Interviewer: The target is woodchuck (Marmota monax) interleukin-15: NWEDVRKDLQKIENLIQSLHMDATLYTESDVHPRCKVTAMNCFLLELEVISHESRDGDIEETVKNLILLANSSLSSNGNITESGCKVCEELEEKNITEFLESFKHIVQMFINPP

The starting binder is this nanobody: EVQLVESGGGLVQPGGSLTLSCAASGFTSPPIFMAWYRQAPGKKRELVAGIFIGGRTYYADSVKGRFTISRDNAKNSVYLQMNSLRAEDTAVYYCAARGYPSSSGRLRRYWGQGTLVTVSS

Predicted complex (target, then binder):
């Protein structure tokens, strides 16, 4: 469920504080509710990049668990087709701090849909 | 400079098969993520399949069971085996790679020029 995704994301944020990754990540900061699934998939793809770059076993395991939970939750009510949404490469590049903050916001949108 | 060179596109009948290839150069190490996107006329570009350097794969629901992505890290190449092709698979297919170019320490996504796949009876 999305509450467990939120907890894993917080754990990732805590683990990353001691690392210095000079990477920018495609990040959608004002996700429209009609595009939330498309945007979530973009966040998940970028999170796998962070996992690989971290070279940290705890981060890698937590990311793996987060992605499994998110994918399970996305498919629980069937597939939703979204149109008119940005593709991942159209998104602004932001640093990891900004990326994680935006990621927390979209997870909250899934927990409490507007 | 980073270059992605696609090949293997063409005209094929429904039910047929094609293999797309993409060779990447200009990276300091194998790209972290390589993928195929496609863009049909009048539609937005969509992710079709992706593969991480460690081998984990992703497929769009519309191609699961019909398409297989693979990569050869020694050649910095990614392949898309497309089976049981349908008219709706008609699109320009683009190779994409995320990695560190030899000239920069910044992680970036790079695109090829695209290769046209037409499925027509």
């Amino acid at each position: 469920n999305w509450e467990d995704v939120r907890k894993d994301l917080q754990k990732i944020e805590n683990l990353i504080q001691s690392l210095h990754m000079d990477a920018t990540l495609y990040t959608e900061s004002d996700v429209h509710p009609r595009c939330k699934v498309t945007a979530m998939n973009c966040f998940l793809l970028e999170l796998e990049v962070i996992s690989h770059e971290s070279r940290d076993g705890d981060i890698e395991e937590t990311v793996k668990n987060l992605i499994l939970l998110a994918n399970s939750s996305l498919s629980s009510n069937g597939n939703i087709t979204e149109s008119g949404c940005k593709v991942c490469e159209e998104l602004e590049e932001k640093n990891i701090t900004e990326f994680l903050e935006s990621f927390k916001h979209i997870v909250q949108m899934f927990i409490n849909p507007p | 400079e980073v270059q992605l060179v696609e090949s293997g596109g063409g005209l094929v009948q429904p039910g047929g098969s094609l293999t797309l290839s993409c060779a990447a150069s200009g990276f300091t190490s194998p790209p972290i993520f390589m993928a195929w996107y496609r863009q049909a006329p009048g539609k937005k570009r969509e992710l079709v399949a992706g593969i991480f350097i460690g081998g984990r794969t992703y497929y769009a629901d519309s191609v699961k069971g019909r398409f297989t992505i693979s990569r050869d890290n020694a050649k910095n190449s990614v392949y898309l085996q497309m089976n049981s092709l349908r008219a709706e698979d008609t699109a320009v297919y683009y190779c994409a790679a995320r990695g560190y170019p030899s000239s920069s320490g910044r992680l970036r996504r790079y695109w090829g020029q695209g290769t046209l796949v037409t499925v027509s009876s």

What is the site like?

Designer: The target's helices offer hydrophobic Leu45 and Val49 among His52 and glutamates 46, 48, 53, 89 and 90, while Asp22, Ala23, Thr24 and Tyr26 lie in strand structure. Numbering is sequential along each chain, with no antibody scheme. All structures and binding effects here are computed, so they are plausible estimates rather than measurements.

Interviewer: What does Ile32Tyr do in the binder's CDR1?

Designer: Ile32 has no assignable contacts, because the starting design isn't reliably placed on the target. The replacement is predicted to probably weaken binding. Placement stays uncertain, so contacts offer no explanation.

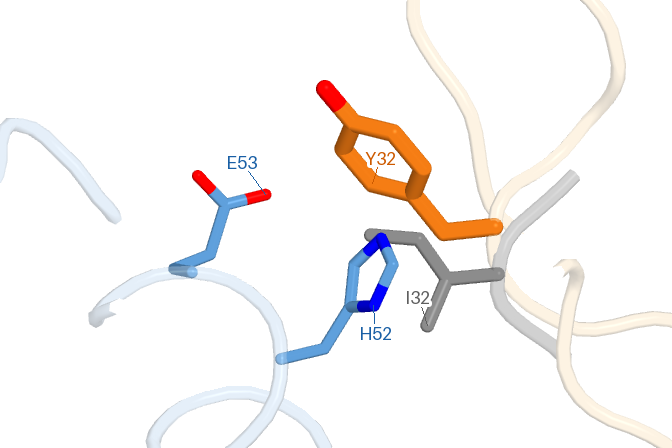
Ile32Tyr near target His52 and Glu53, with the old side chain gray, the new one orange and target residues blue. The close-ups each come from a single predicted structure, whose polar contacts are dashed; a bond that most other predictions lack is treated as absent in the text.

Interviewer: And Arg106Glu, in CDR3?

Designer: Arg106 likewise has no known partner. Reversing its charge leaves predicted binding about the same, and the nanobody still doesn't settle.

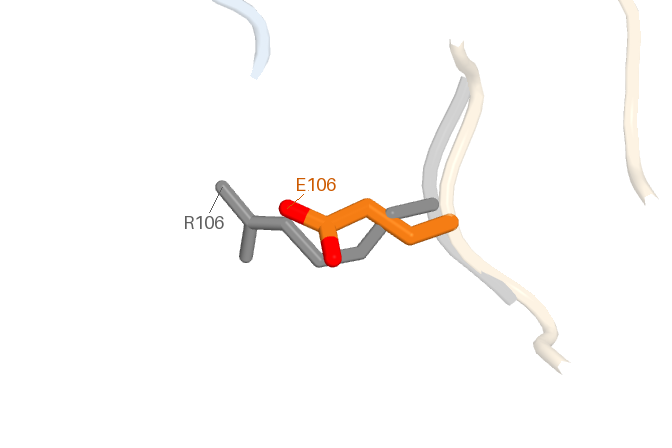
Arg106Glu, with the old binder laid onto the new pose and no target residue close enough to draw.

Interviewer: What about Ile32Asn and Phe33Thr, with Arg56Tyr in CDR2?

Designer: None of the original residues has dependable contacts. Expected binding is essentially unchanged and the pose unresolved, so the starting design remains the current lead.

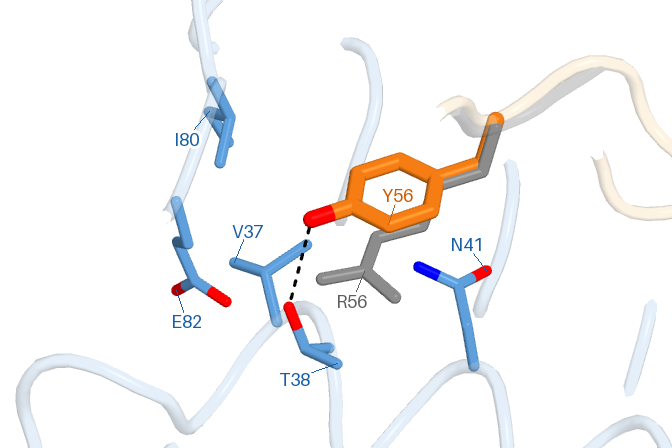
Arg56Tyr near target Val37, Thr38, Asn41, Ile80 and Glu82, with the old binder laid onto the new pose.

Interviewer: And Ile32Ala, Tyr58Arg and Arg106Glu together?

Designer: Again, the old contacts are undefined. This variant is predicted to strengthen binding greatly and becomes the current lead. Ala32 sits against target Val49, His52 and Glu53, its backbone hydrogen-bonding to Glu53. Arg58, in CDR2, meets target Leu45, and Glu106 meets target Asp22. A small residue at 32 may let CDR1 approach the helix, though this variant cannot apportion credit.

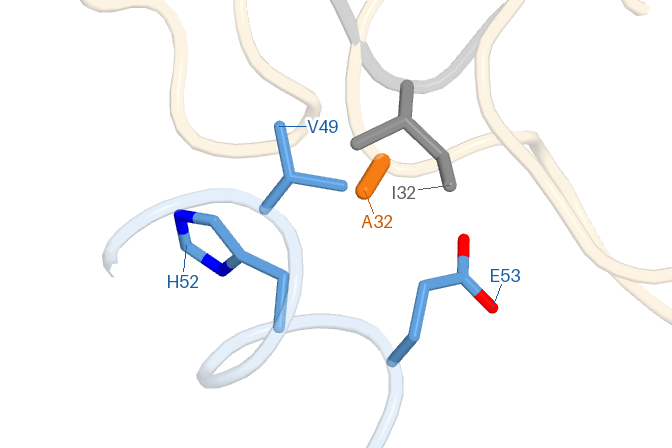
Ile32Ala with target Val49, His52 and Glu53.

Interviewer: How does Tyr100Glu fare in CDR3?

Designer: Tyr100 touches target Met21 and Glu53 and hydrogen-bonds to the backbone of Asp22. Glutamate is predicted to weaken binding. It forms a salt bridge with target Arg55 but lies near Glu53, and binder Leu107 loses its backbone bond to Asp22. Repulsion and the lost bonds may outweigh the new bridge.

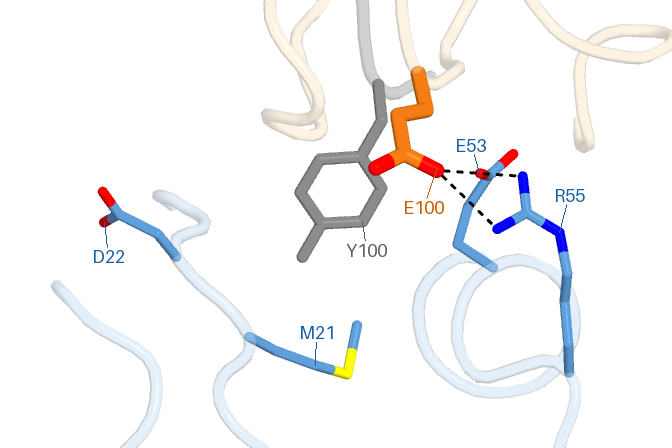
Tyr100Glu with target Met21, Asp22, Glu53 and Arg55.

Interviewer: What about Arg58Tyr with Tyr100Arg?

Designer: Arg58 rests on target Leu45, and Tyr100 contacts Met21, Asp22 and Glu53. Predicted binding holds about level. Tyr58 finds no lasting partner, suggesting that Arg58's contact is dispensable. Arg100 touches Met21 and hydrogen-bonds with Glu53, but the target's nearby Arg55 may repel it.

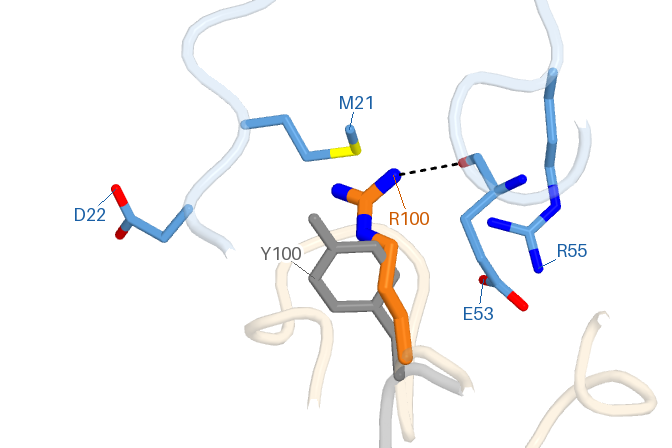
Tyr100Arg with target Met21, Asp22, Glu53 and Arg55.

Interviewer: And Phe52Trp in CDR2 with Gly105Arg in CDR3?

Designer: Phe52 lies against target Leu45 and Glu48, while Gly105 has no consistent contact. Together, the replacements are predicted to weaken binding. Trp52 adds target Val49, and Arg105 grazes target Leu19 and Asp22. Asp22 trades its contacts with binder Tyr100 and Glu106 for Arg108. That rearrangement may be costly, but either replacement could be responsible.

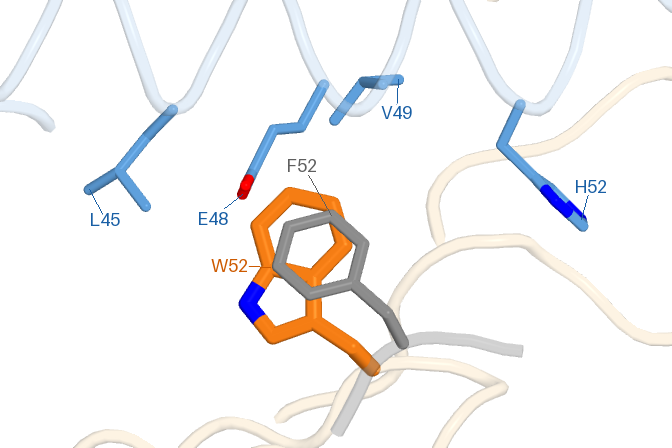
Phe52Trp with target Leu45, Glu48, Val49 and His52.

Interviewer: What does Tyr100Arg do alone?

Designer: It replaces the same ring beside target Met21, Asp22 and Glu53, with no appreciable change in expected binding. Arg100 forms a salt bridge with Glu53 and bonds to its backbone, gains perhaps offset by repulsion from target Arg55.

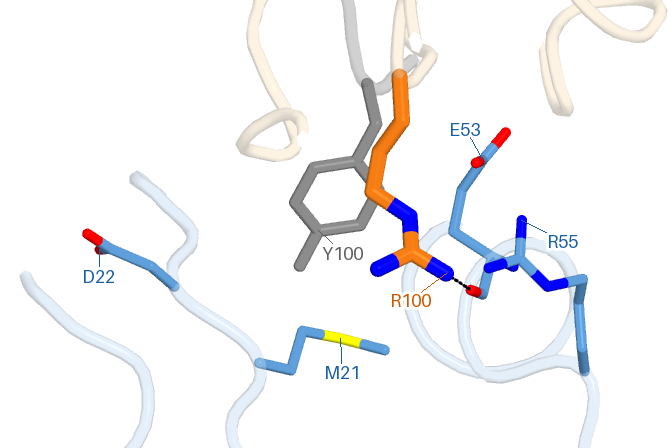
Tyr100Arg alone, with target Met21, Asp22, Glu53 and Arg55.

Interviewer: And Ala32Ile with Tyr100Arg?

Designer: Ala32 touches target Val49, His52 and Glu53, and Tyr100 has the contacts just described. This pair is predicted to weaken binding. The pose shifts, and Ile32 keeps those neighbors but loses the backbone bond to Glu53, while Arg100 pairs with target Asp22 and Glu53. Since Tyr100Arg alone is neutral, isoleucine's branched bulk is the likely cause.

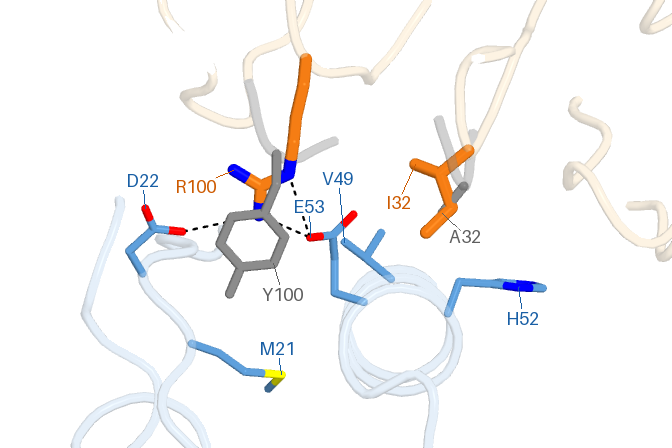
Ala32Ile and Tyr100Arg with target Met21, Asp22, Val49, His52 and Glu53.

Interviewer: Suppose Ala32Ile, Phe33Arg and Tyr100Arg come together?

Designer: Ala32 and Tyr100 start with the same contacts, and Phe33 just brushes target Val49. Binding is predicted to weaken sharply, and no reliable pose remains. Only Phe33Arg distinguishes this from the previous variant, so a charge beside that hydrophobic patch seems poorly tolerated, at least in this combination.

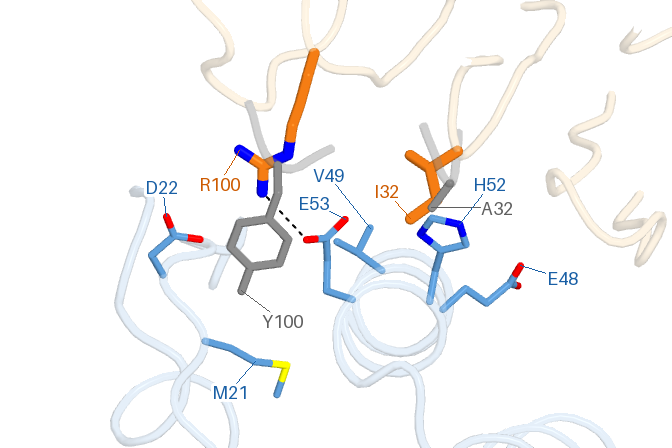
Ala32Ile and Tyr100Arg with target Met21, Asp22, Glu48, Val49, His52 and Glu53.

Interviewer: What about Arg56Ser?

Designer: Arg56 forms a salt bridge with target Glu48. Serine is predicted to weaken binding. It hardly reaches Glu48, and although binder Arg58 takes over the bridge, it leaves target Leu45. Position 56 probably benefits from both length and positive charge.

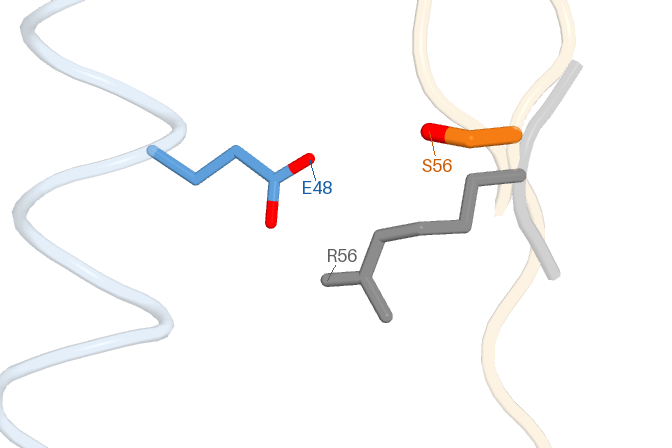
Arg56Ser with target Glu48.

Interviewer: And Tyr100Lys?

Designer: Tyr100 again starts against target Met21, Asp22 and Glu53. Lysine is predicted to strengthen binding and joins the current lead. Lys100 lies against Glu53 with a backbone hydrogen bond, while binder Leu107 gains contacts with target Met21 and Ile50. Charge alone can't explain this, given arginine's result. Lysine may suit the acidic surroundings while avoiding arginine's close approach to target Arg55.

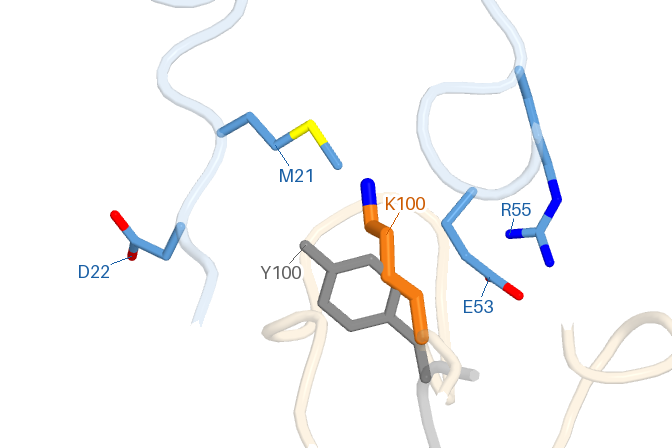
Tyr100Lys with target Met21, Asp22, Glu53 and Arg55.

Interviewer: How about Pro30Ser in CDR1?

Designer: Pro30's backbone hydrogen-bonds to target His52. The replacement is predicted to weaken binding. Serine keeps that bond, but Lys100 loses its packing against target Glu53, as does Leu107 against target Ile50. Proline's rigidity may help hold the interface in position.

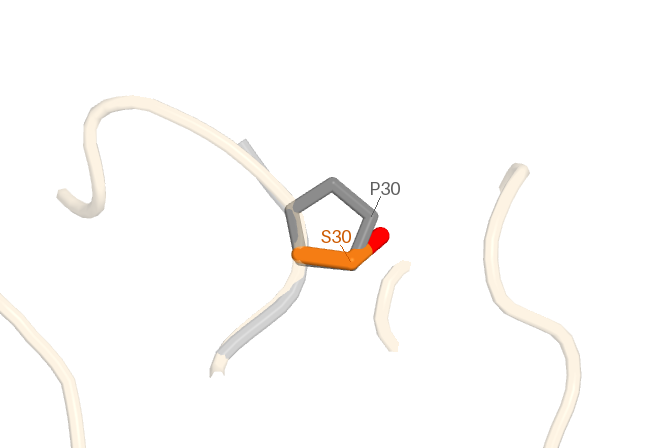
Pro30Ser, with no target residue close enough to draw.

Interviewer: And Arg98Ala with Pro101Ser, both in CDR3?

Designer: Arg98 touches target Tyr26 and forms a salt bridge with Glu46, while Pro101 has no stable partner. The pair is predicted to strengthen binding, and both replacements carry forward. Ala98 meets target Val49, and Ser101 stays unengaged. Binder Phe33, Tyr37 and Lys44 gain contacts with target Leu45, Glu89 and Glu90, respectively, although Pro30's bond to His52 disappears, as do contacts from binder Leu47 and Arg58 to Glu89. Less bulk may let the nanobody reseat, but neither replacement's effect is isolated.

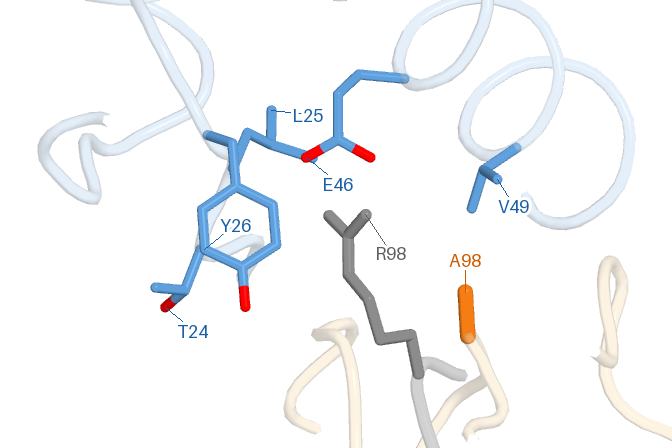
Arg98Ala with target Thr24, Leu25, Tyr26, Glu46 and Val49.

Interviewer: Which design is best overall?

Designer: That one, carrying Ile32Ala, Tyr58Arg, Arg98Ala, Tyr100Lys, Pro101Ser and Arg106Glu. Its interface is confidently modelled, and its predicted binding is far stronger than at the start. Its sequence is: EVQLVESGGGLVQPGGSLTLSCAASGFTSPPAFMAWYRQAPGKKRELVAGIFIGGRTRYADSVKGRFTISRDNAKNSVYLQMNSLRAEDTAVYYCAAAGKSSSSGELRRYWGQGTLVTVSS

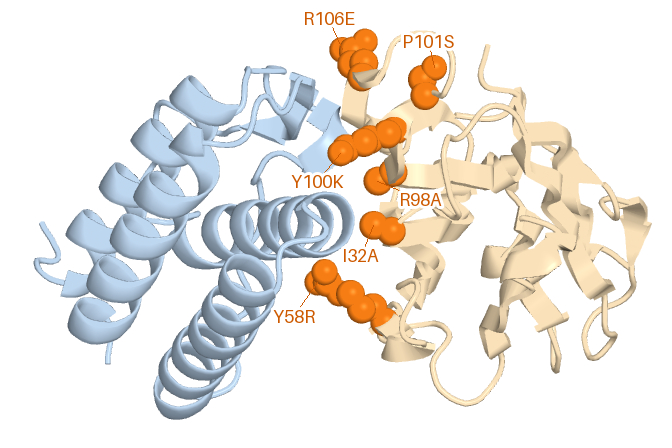
The final complex, with the target pale blue, the binder pale orange and side chains that differ from the start as orange spheres.

Interviewer: So what does this target want from a binder?

Designer: The predictions favor compact, nonpolar contact around the target's Leu45, Val49 and His52: alanine at binder position 32 and possibly 98, with phenylalanine retained at 33 and 52 and proline at 30. They also favor well-placed positive side chains, especially Arg56 facing target Glu48 and Lys100 beside target Glu53.

Several unvaried residues also carry the modelled interface. Leu107 pairs its backbone with target Asp22 and Thr24, and framework Tyr37 and Trp111 hydrogen-bond to target Glu89 and Tyr26. Lys44, Arg108 and Arg109 form salt bridges with target Glu90, Glu93 and Glu46, respectively.

The predictions argue against bulk at 32, an acid at 100, serine at 30 or 56, Trp52 combined with Arg105, and probably arginine at 33. Although the site is acidic, positive charge seems most useful where it reaches an acid while staying clear of the target's Arg55.